Scientist: How does a nanobody grip a mostly helical surface where aromatic and aliphatic side chains lie among charges of both signs? It has to cover the greasy parts without leaving polar groups unpartnered.

The target is a putative addiction module antidote protein from Bdellovibrionales: MAKGAEFKKYLSNKLLDPKFAAEYIVSAIEENDSDFLNQALGDVVKAHGIADLAEETGIARQAIYAMTSKKGNPTLQNINKILNAIGLEITIKAKKSAS

The starting nanobody, numbered sequentially rather than by an antibody scheme, is: QVQLQESGGGLVQAGGSLRLSCAASGSTGPLFIMGWYRQAPGKQRELVAAILRNGSAYYANSVKGRFTISRDNAANTVYLQMNSLKPEDTAVYYCNVFERSDSPLGDSYWGQGTQVTVSS

Modelled complex:
Amino acid sequence: MAKGAEFKKYLSNKLLDPKFAAEYIVSAIEENDSDFLNQALGDVVKAHGIADLAEETGIARQAIYAMTSKKGNPTLQNINKILNAIGLEITIKAKKSAS
Amino acid sequence: QVQLQESGGGLVQAGGSLRLSCAASGSTGPLFIMGWYRQAPGKQRELVAAILRNGSAYYANSVKGRFTISRDNAANTVYLQMNSLKPEDTAVYYCNVFERSDSPLGDSYWGQGTQVTVSS
Repeated sequence: MAKGAEFKKYLSNKLLDPKFAAEYIVSAIEENDSDFLNQALGDVVKAHGIADLAEETGIARQAIYAMTSKKGNPTLQNINKILNAIGLEITIKAKKSAS
Repeated sequence: QVQLQESGGGLVQAGGSLRLSCAASGSTGPLFIMGWYRQAPGKQRELVAAILRNGSAYYANSVKGRFTISRDNAANTVYLQMNSLKPEDTAVYYCNVFERSDSPLGDSYWGQGTQVTVSS
């Protein structure tokens, strides 16, 4: 069995857990690299099934593919729709003051 | 290609501690997920712990509270501190890393393993 196949199965299964998916996405945001973030969203979307998410969110499948590609430029509205469909919500908190 | 070198295994008495290290070399991008798996004789390889680049850690239920995973991103090195070891922790421990690439799920790499033996 190819080495990557074992890990890809593990990752896809873990991304169905909203807590893991949230921390996966947060970790990608913290890299400050939009290409990396888009691909991390793509990993989550692929794990959940693009056809099912398109049906649930009303976003065309082709648009979901495009927005989660490396060079994608997702709108905040579409990111929010996808995240809500997988059991996540966006929240904002103030940065801590330097001590 | 990413190459992994595990170290820190050995023989230890029950209740003792070991610290495993795994250094990664040859990566061309960030190592997004690093982790440890183990395989005891006659058993399937199982996840022990995994850590995301931001430090978020995940543990198998059998090791929670006893094992601590950590990483040094500058050194591309992941550690597993194993305390309160039990004979059932005896296994070959494998380092695993996930490197983001142009492929949809990236690539992952495995070390050759280090033996941990816990005697009663």

Colleague: All structures here are computed, and effects on binding are judged by a model's score for the interface, not by measurement. Each step is compared with the reference, the best design so far.

Scientist: What does Y58D, in the binder's CDR2, do?

Colleague: It is predicted to strengthen binding, and becomes the reference. Tyr58 lies against the target's Phe20 and hydrogen-bonds to Glu23. Asp58 instead hydrogen-bonds to the target's Tyr10 and forms a salt bridge with Lys14. A carboxylate with a donor and a positive charge in reach seems to outweigh the lost ring contact.

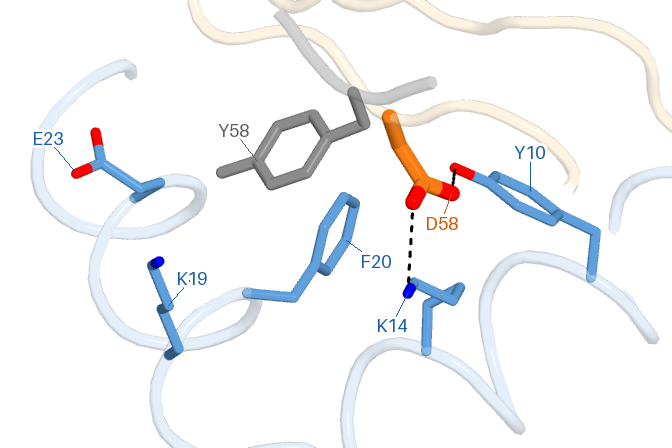
Y58D, with the old side chain gray, the new one orange, and target residues including Tyr10, Lys14, Phe20 and Glu23 blue. Here and below, any dashes link polar atoms that lie close in one sampled model; the description keeps to bonds found in a majority of the models.

Scientist: And S101Q, in CDR3?

Colleague: The score is about level, so Ser101 stays. Either residue hydrogen-bonds to the target's Gln39 through the backbone, which may be why the side chain matters little.

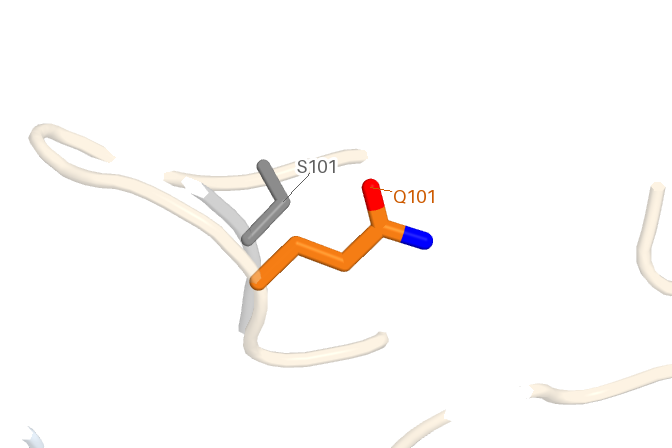
S101Q, with no target residue close enough to be drawn.

Scientist: How about P104F, further along that loop?

Colleague: Predicted binding hardly moves, and the change is not kept. Pro104 only grazes the target's Asp43 and Lys46, whereas Phe104 rests against both and makes a backbone hydrogen bond to Lys8. The added contacts bring no clear benefit here.

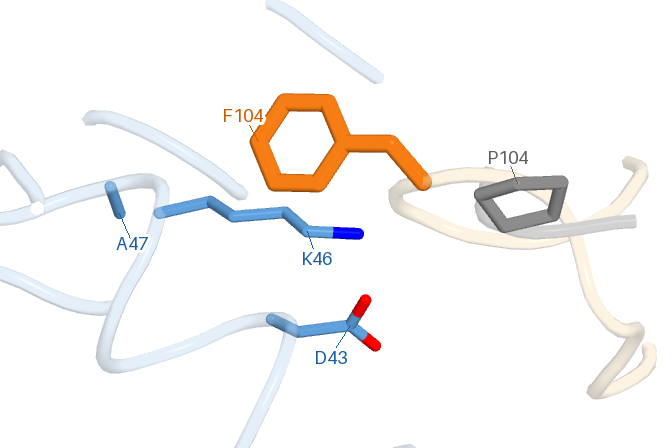
P104F beside the target's Asp43, Lys46 and Ala47.

Scientist: What comes of L52H, in CDR2?

Colleague: It ties with the reference, which stands. Leu52 sits against the target's Glu23 and Tyr24; with the more polar histidine, the pose shifts and His52 meets Phe20. The binder's Phe32 and Ile33 also reach that ring while losing other contacts, so the trades may cancel.

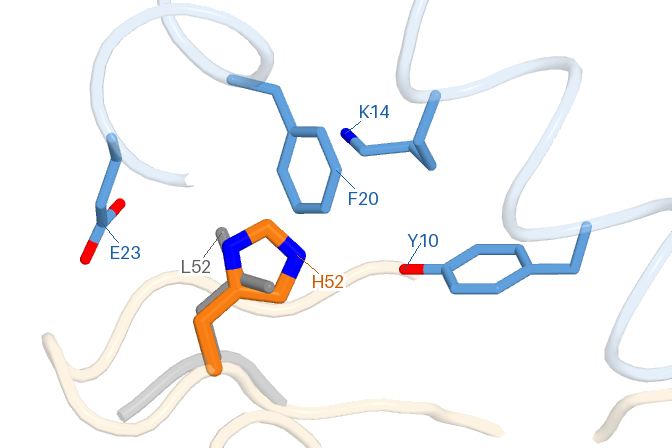
L52H near the target's Phe20 and Glu23, with the old binder laid onto the new pose.

Scientist: Suppose R53S in CDR2 comes with D102E in CDR3.

Colleague: There is no clear predicted gain or loss, and neither is kept. Arg53's salt bridge with the target's Glu31 gives way to hydrogen bonds from Ser53 to Ser27 and Glu31. Glu102 preserves Asp102's salt bridge with the target's Lys70. Both positions still have polar partners, which could explain the tie.

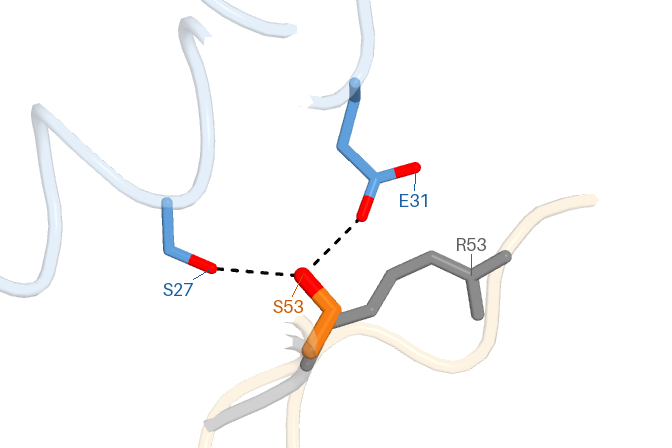
R53S beside the target's Ser27 and Glu31.

Scientist: What about S108N, in CDR3?

Colleague: The design scores much the same and is set aside. Asn108 touches the target's Phe7 just as serine does, and its amide finds no new partner.

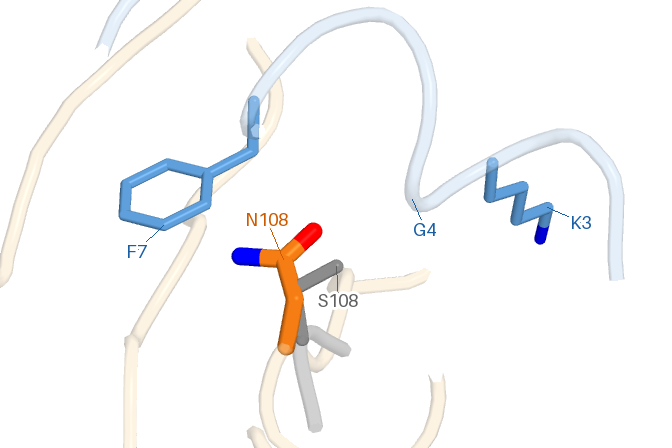
S108N near the target's Lys3, Gly4 and Phe7.

Scientist: And S108A at the same position?

Colleague: That is also even by the score, so serine remains. Ala108 keeps the contact with the target's Phe7, suggesting that the hydroxyl contributes little.

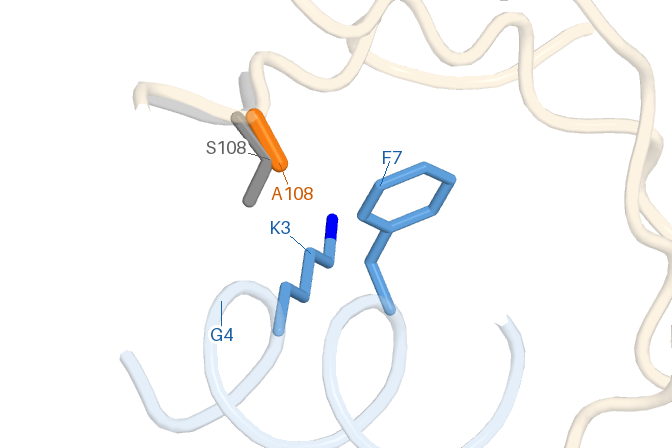
S108A near the target's Lys3, Gly4 and Phe7.

Scientist: How does D102H fare?

Colleague: Predicted binding is essentially unchanged, and Asp102 stays. The salt bridge to the target's Lys70 goes, but His102 makes a backbone hydrogen bond to that lysine and leans on Phe36. The bridge appears replaceable, at least when other contacts take over.

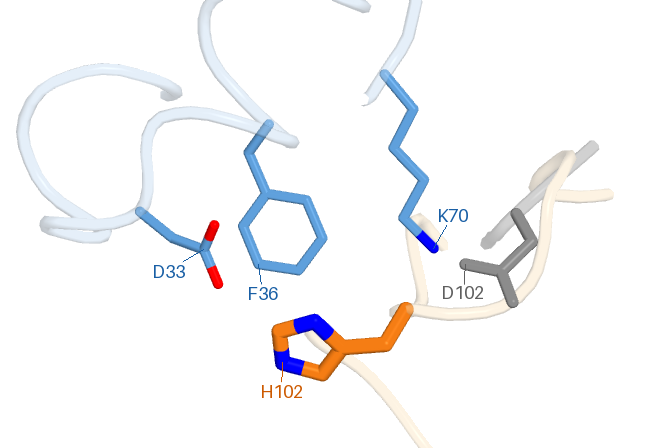
D102H near the target's Asp33, Phe36 and Lys70, with the old binder laid onto the new pose.

Scientist: What if S56N in CDR2 is paired with D102V?

Colleague: The pair makes a poorer predicted binder and is dropped. Asn56 lies against the target's Glu23, as Ser56 does. Val102 gives up the bridge to the target's Lys70 and, unlike histidine, finds no lasting contact in exchange. That is a plausible cause, though neither change appears alone.

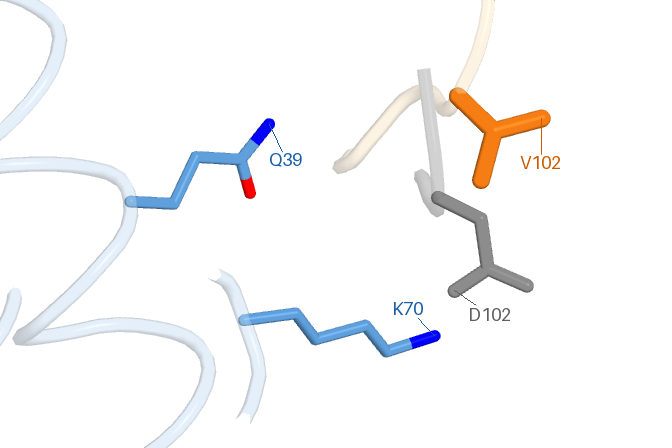
D102V near the target's Gln39 and Lys70.

Scientist: And L52Y together with F98I, in CDR3?

Colleague: This is inferior by the score, so the reference holds. The bulkier Tyr52 leaves the target's Glu23 and Tyr24 for Phe20, while Ile98 keeps Phe98's contact with the target's Phe7. The binder's framework Arg45 also loses its salt bridge to the target's Glu6. Histidine at 52 makes a similar move without penalty, and the blame cannot be assigned to either change.

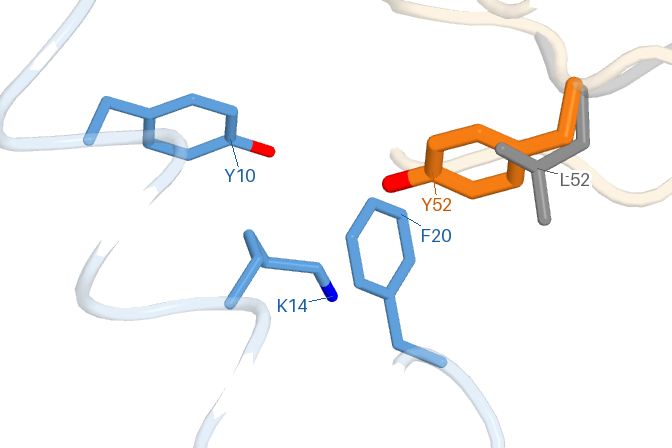
L52Y near the target's Tyr10, Lys14 and Phe20, with the old binder laid onto the new pose.

Scientist: What does F98L do by itself?

Colleague: It gives a predicted gain and joins Y58D in the reference. Phe98 contacts the target's Phe7; Leu98 contacts both Phe7 and Lys8. The binder's Tyr37 now reaches the target's Glu6 and Phe7, and its Phe32 trades Ser27 and Ala28 for Leu11. A smaller, flexible hydrophobic side chain may let the binder settle more snugly against this helix.

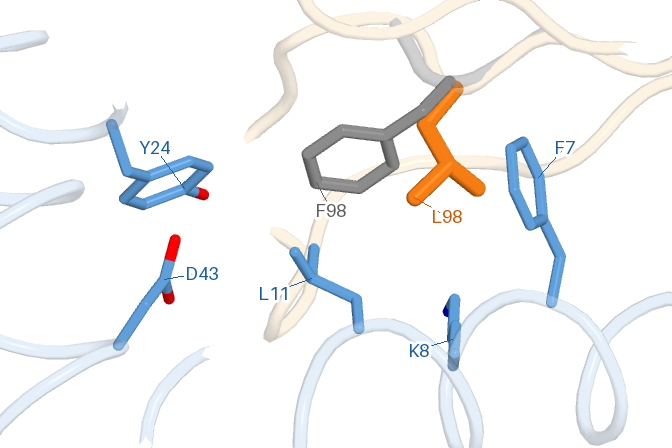
F98L among the target's Phe7, Lys8, Leu11, Tyr24 and Asp43.

Scientist: What happens with F32K, in CDR1?

Colleague: It is predicted to weaken binding and is not kept. Phe32 nestles against the target's Leu11 and Tyr24. Lys32 hydrogen-bonds to Tyr24, touches Phe36 and forms a salt bridge with Asp43, but loses Leu11. Those new bonds apparently cannot repay removing a ring from a hydrophobic patch.

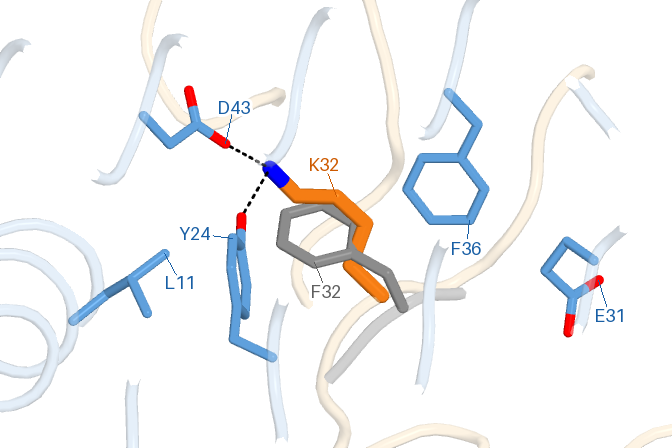
F32K among the target's Leu11, Tyr24, Phe36 and Asp43.

Scientist: And F32G?

Colleague: That is a predicted loss too, so Phe32 stays. Glycine holds no stable contact, and although the binder's Ile33 picks up the target's Leu11 and Tyr24, it does not compensate. Both replacements point to a need for nonpolar bulk here.

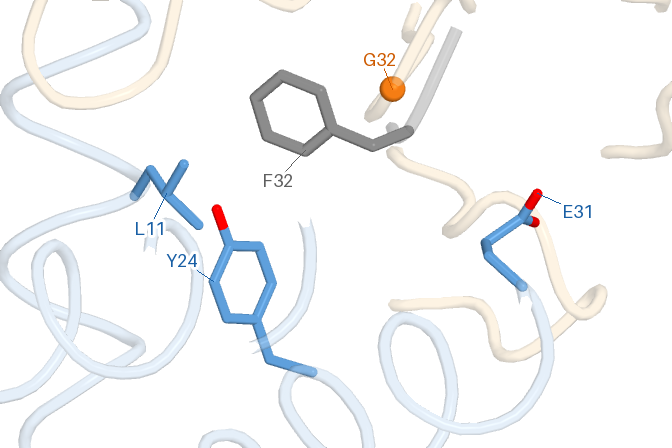
F32G near the target's Leu11, Tyr24 and Glu31.

Scientist: How do D58E and S108T do together?

Colleague: They make a far poorer predicted binder, and both are discarded. Glu58 keeps the salt bridge to the target's Lys14 and touches Phe20, but loses the hydrogen bond to Tyr10. Thr108 touches the target's Gly4, as Ser108 now does. The extra methylene at 58 may misplace the carboxylate, though the threonine could contribute.

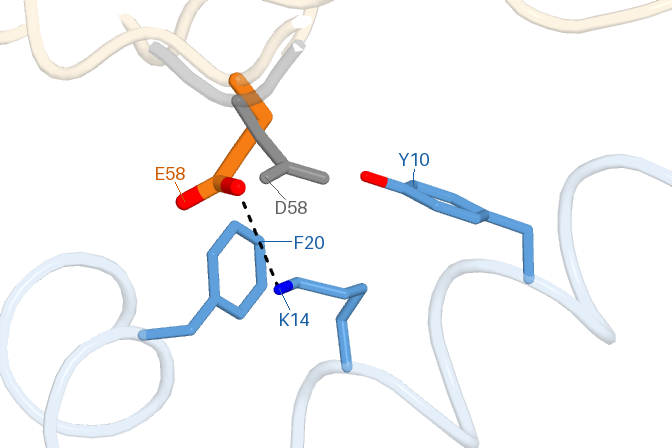
D58E beside the target's Tyr10, Lys14 and Phe20.

Scientist: What about D58T alone?

Colleague: The predicted loss is large, and Asp58 remains. Thr58 merely brushes the target's Lys14, with neither the salt bridge nor the hydrogen bond to Tyr10. This isolates position 58, and suggests that a small polar group cannot stand in for a well-placed carboxylate.

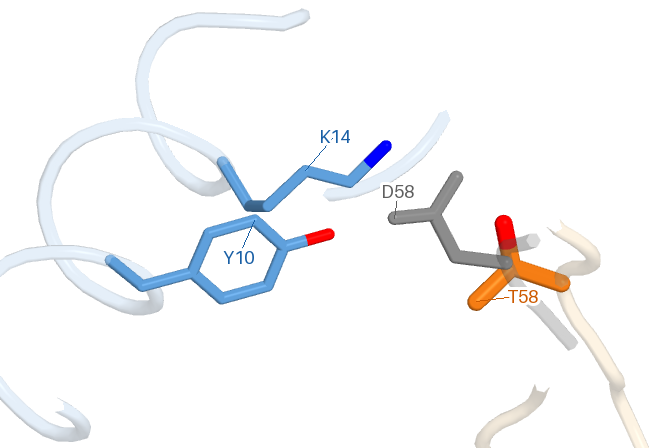
D58T beside the target's Tyr10 and Lys14.

Scientist: What comes of P104Y with S108A?

Colleague: The pair is superior by the score, and both enter the reference. Tyr104 keeps the backbone hydrogen bond that Pro104 now makes to the target's Lys8, and lays its ring against Asp43 and Lys46. Ala108 keeps the contact with the target's Gly4. The added coverage may help, but P104F and S108A were each neutral before F98L, so neither change can take sole credit.

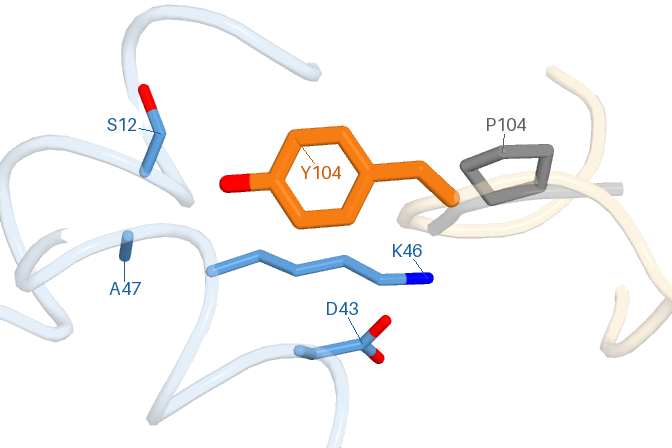
P104Y beside the target's Ser12, Asp43, Lys46 and Ala47.

Scientist: How does L52V fare?

Colleague: Binding is predicted to weaken, so Leu52 stays. Leucine now spans the target's Phe20, Glu23, Tyr24 and Ser27, while the shorter valine reaches only Phe20. Lost reach is a likely reason. Histidine also touches only Phe20 and is tolerated, but in a shifted pose on an earlier reference.

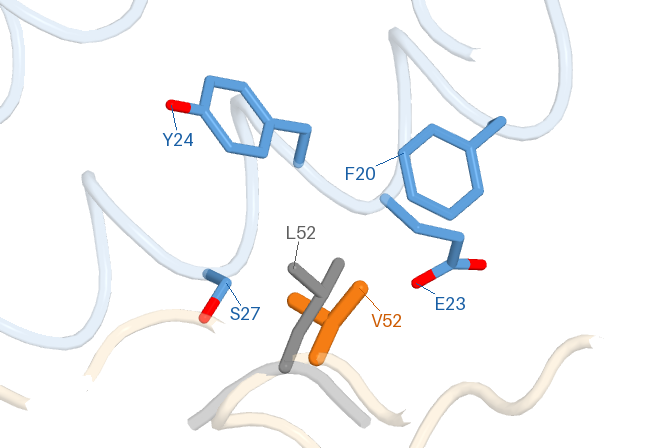
L52V beside the target's Phe20, Glu23, Tyr24 and Ser27.

Scientist: And Y104F?

Colleague: The two are about equal by the score, and Tyr104 is retained. Phe104 makes the same backbone hydrogen bond to the target's Lys8 and covers Asp43 and Lys46, so the hydroxyl seems dispensable.

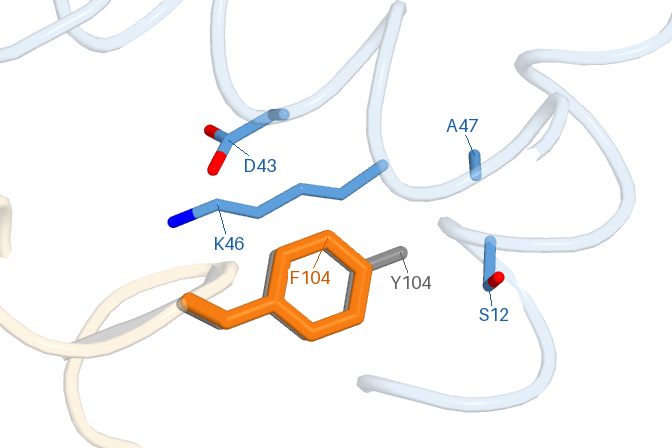
Y104F beside the target's Ser12, Asp43, Lys46 and Ala47.

Scientist: Which design comes out best overall?

Colleague: The one carrying Y58D, F98L, P104Y and S108A. It is a far better predicted binder than the start, and its interface is modelled with confidence.

Its sequence is: QVQLQESGGGLVQAGGSLRLSCAASGSTGPLFIMGWYRQAPGKQRELVAAILRNGSADYANSVKGRFTISRDNAANTVYLQMNSLKPEDTAVYYCNVLERSDSYLGDAYWGQGTQVTVSS

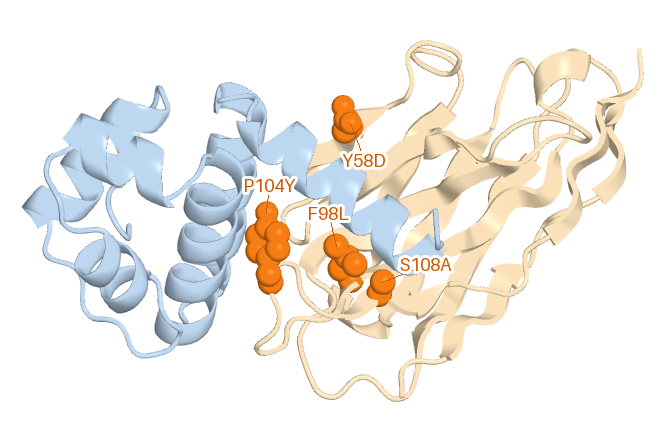
The final complex, with the target pale blue, the binder pale orange and the side chains that differ from the start as orange spheres.

Scientist: So what does this target want from a binder?

Colleague: The predictions favor hydrophobic packing flanked by precisely placed polar groups. On the binder, that means aspartate at 58, pairing with the target's Tyr10 and Lys14; phenylalanine at 32, against Leu11, Tyr24 and Phe36; leucine at 98, against Phe7; and leucine at 52, spanning the helix face from Phe20 to Ser27. Either tyrosine or phenylalanine suits binder position 104, over the target's Asp43 and Lys46, with alanine at 108 alongside.

Binder positions 53, 101 and 108 look more forgiving, and 102 accepts an acid or histidine near the target's Lys70. The predictions argue against threonine at binder position 58, lysine or glycine at 32, and valine at 52. Glutamate at 58, valine at 102 and tyrosine at 52 also warrant caution, though each loses only in company with another change.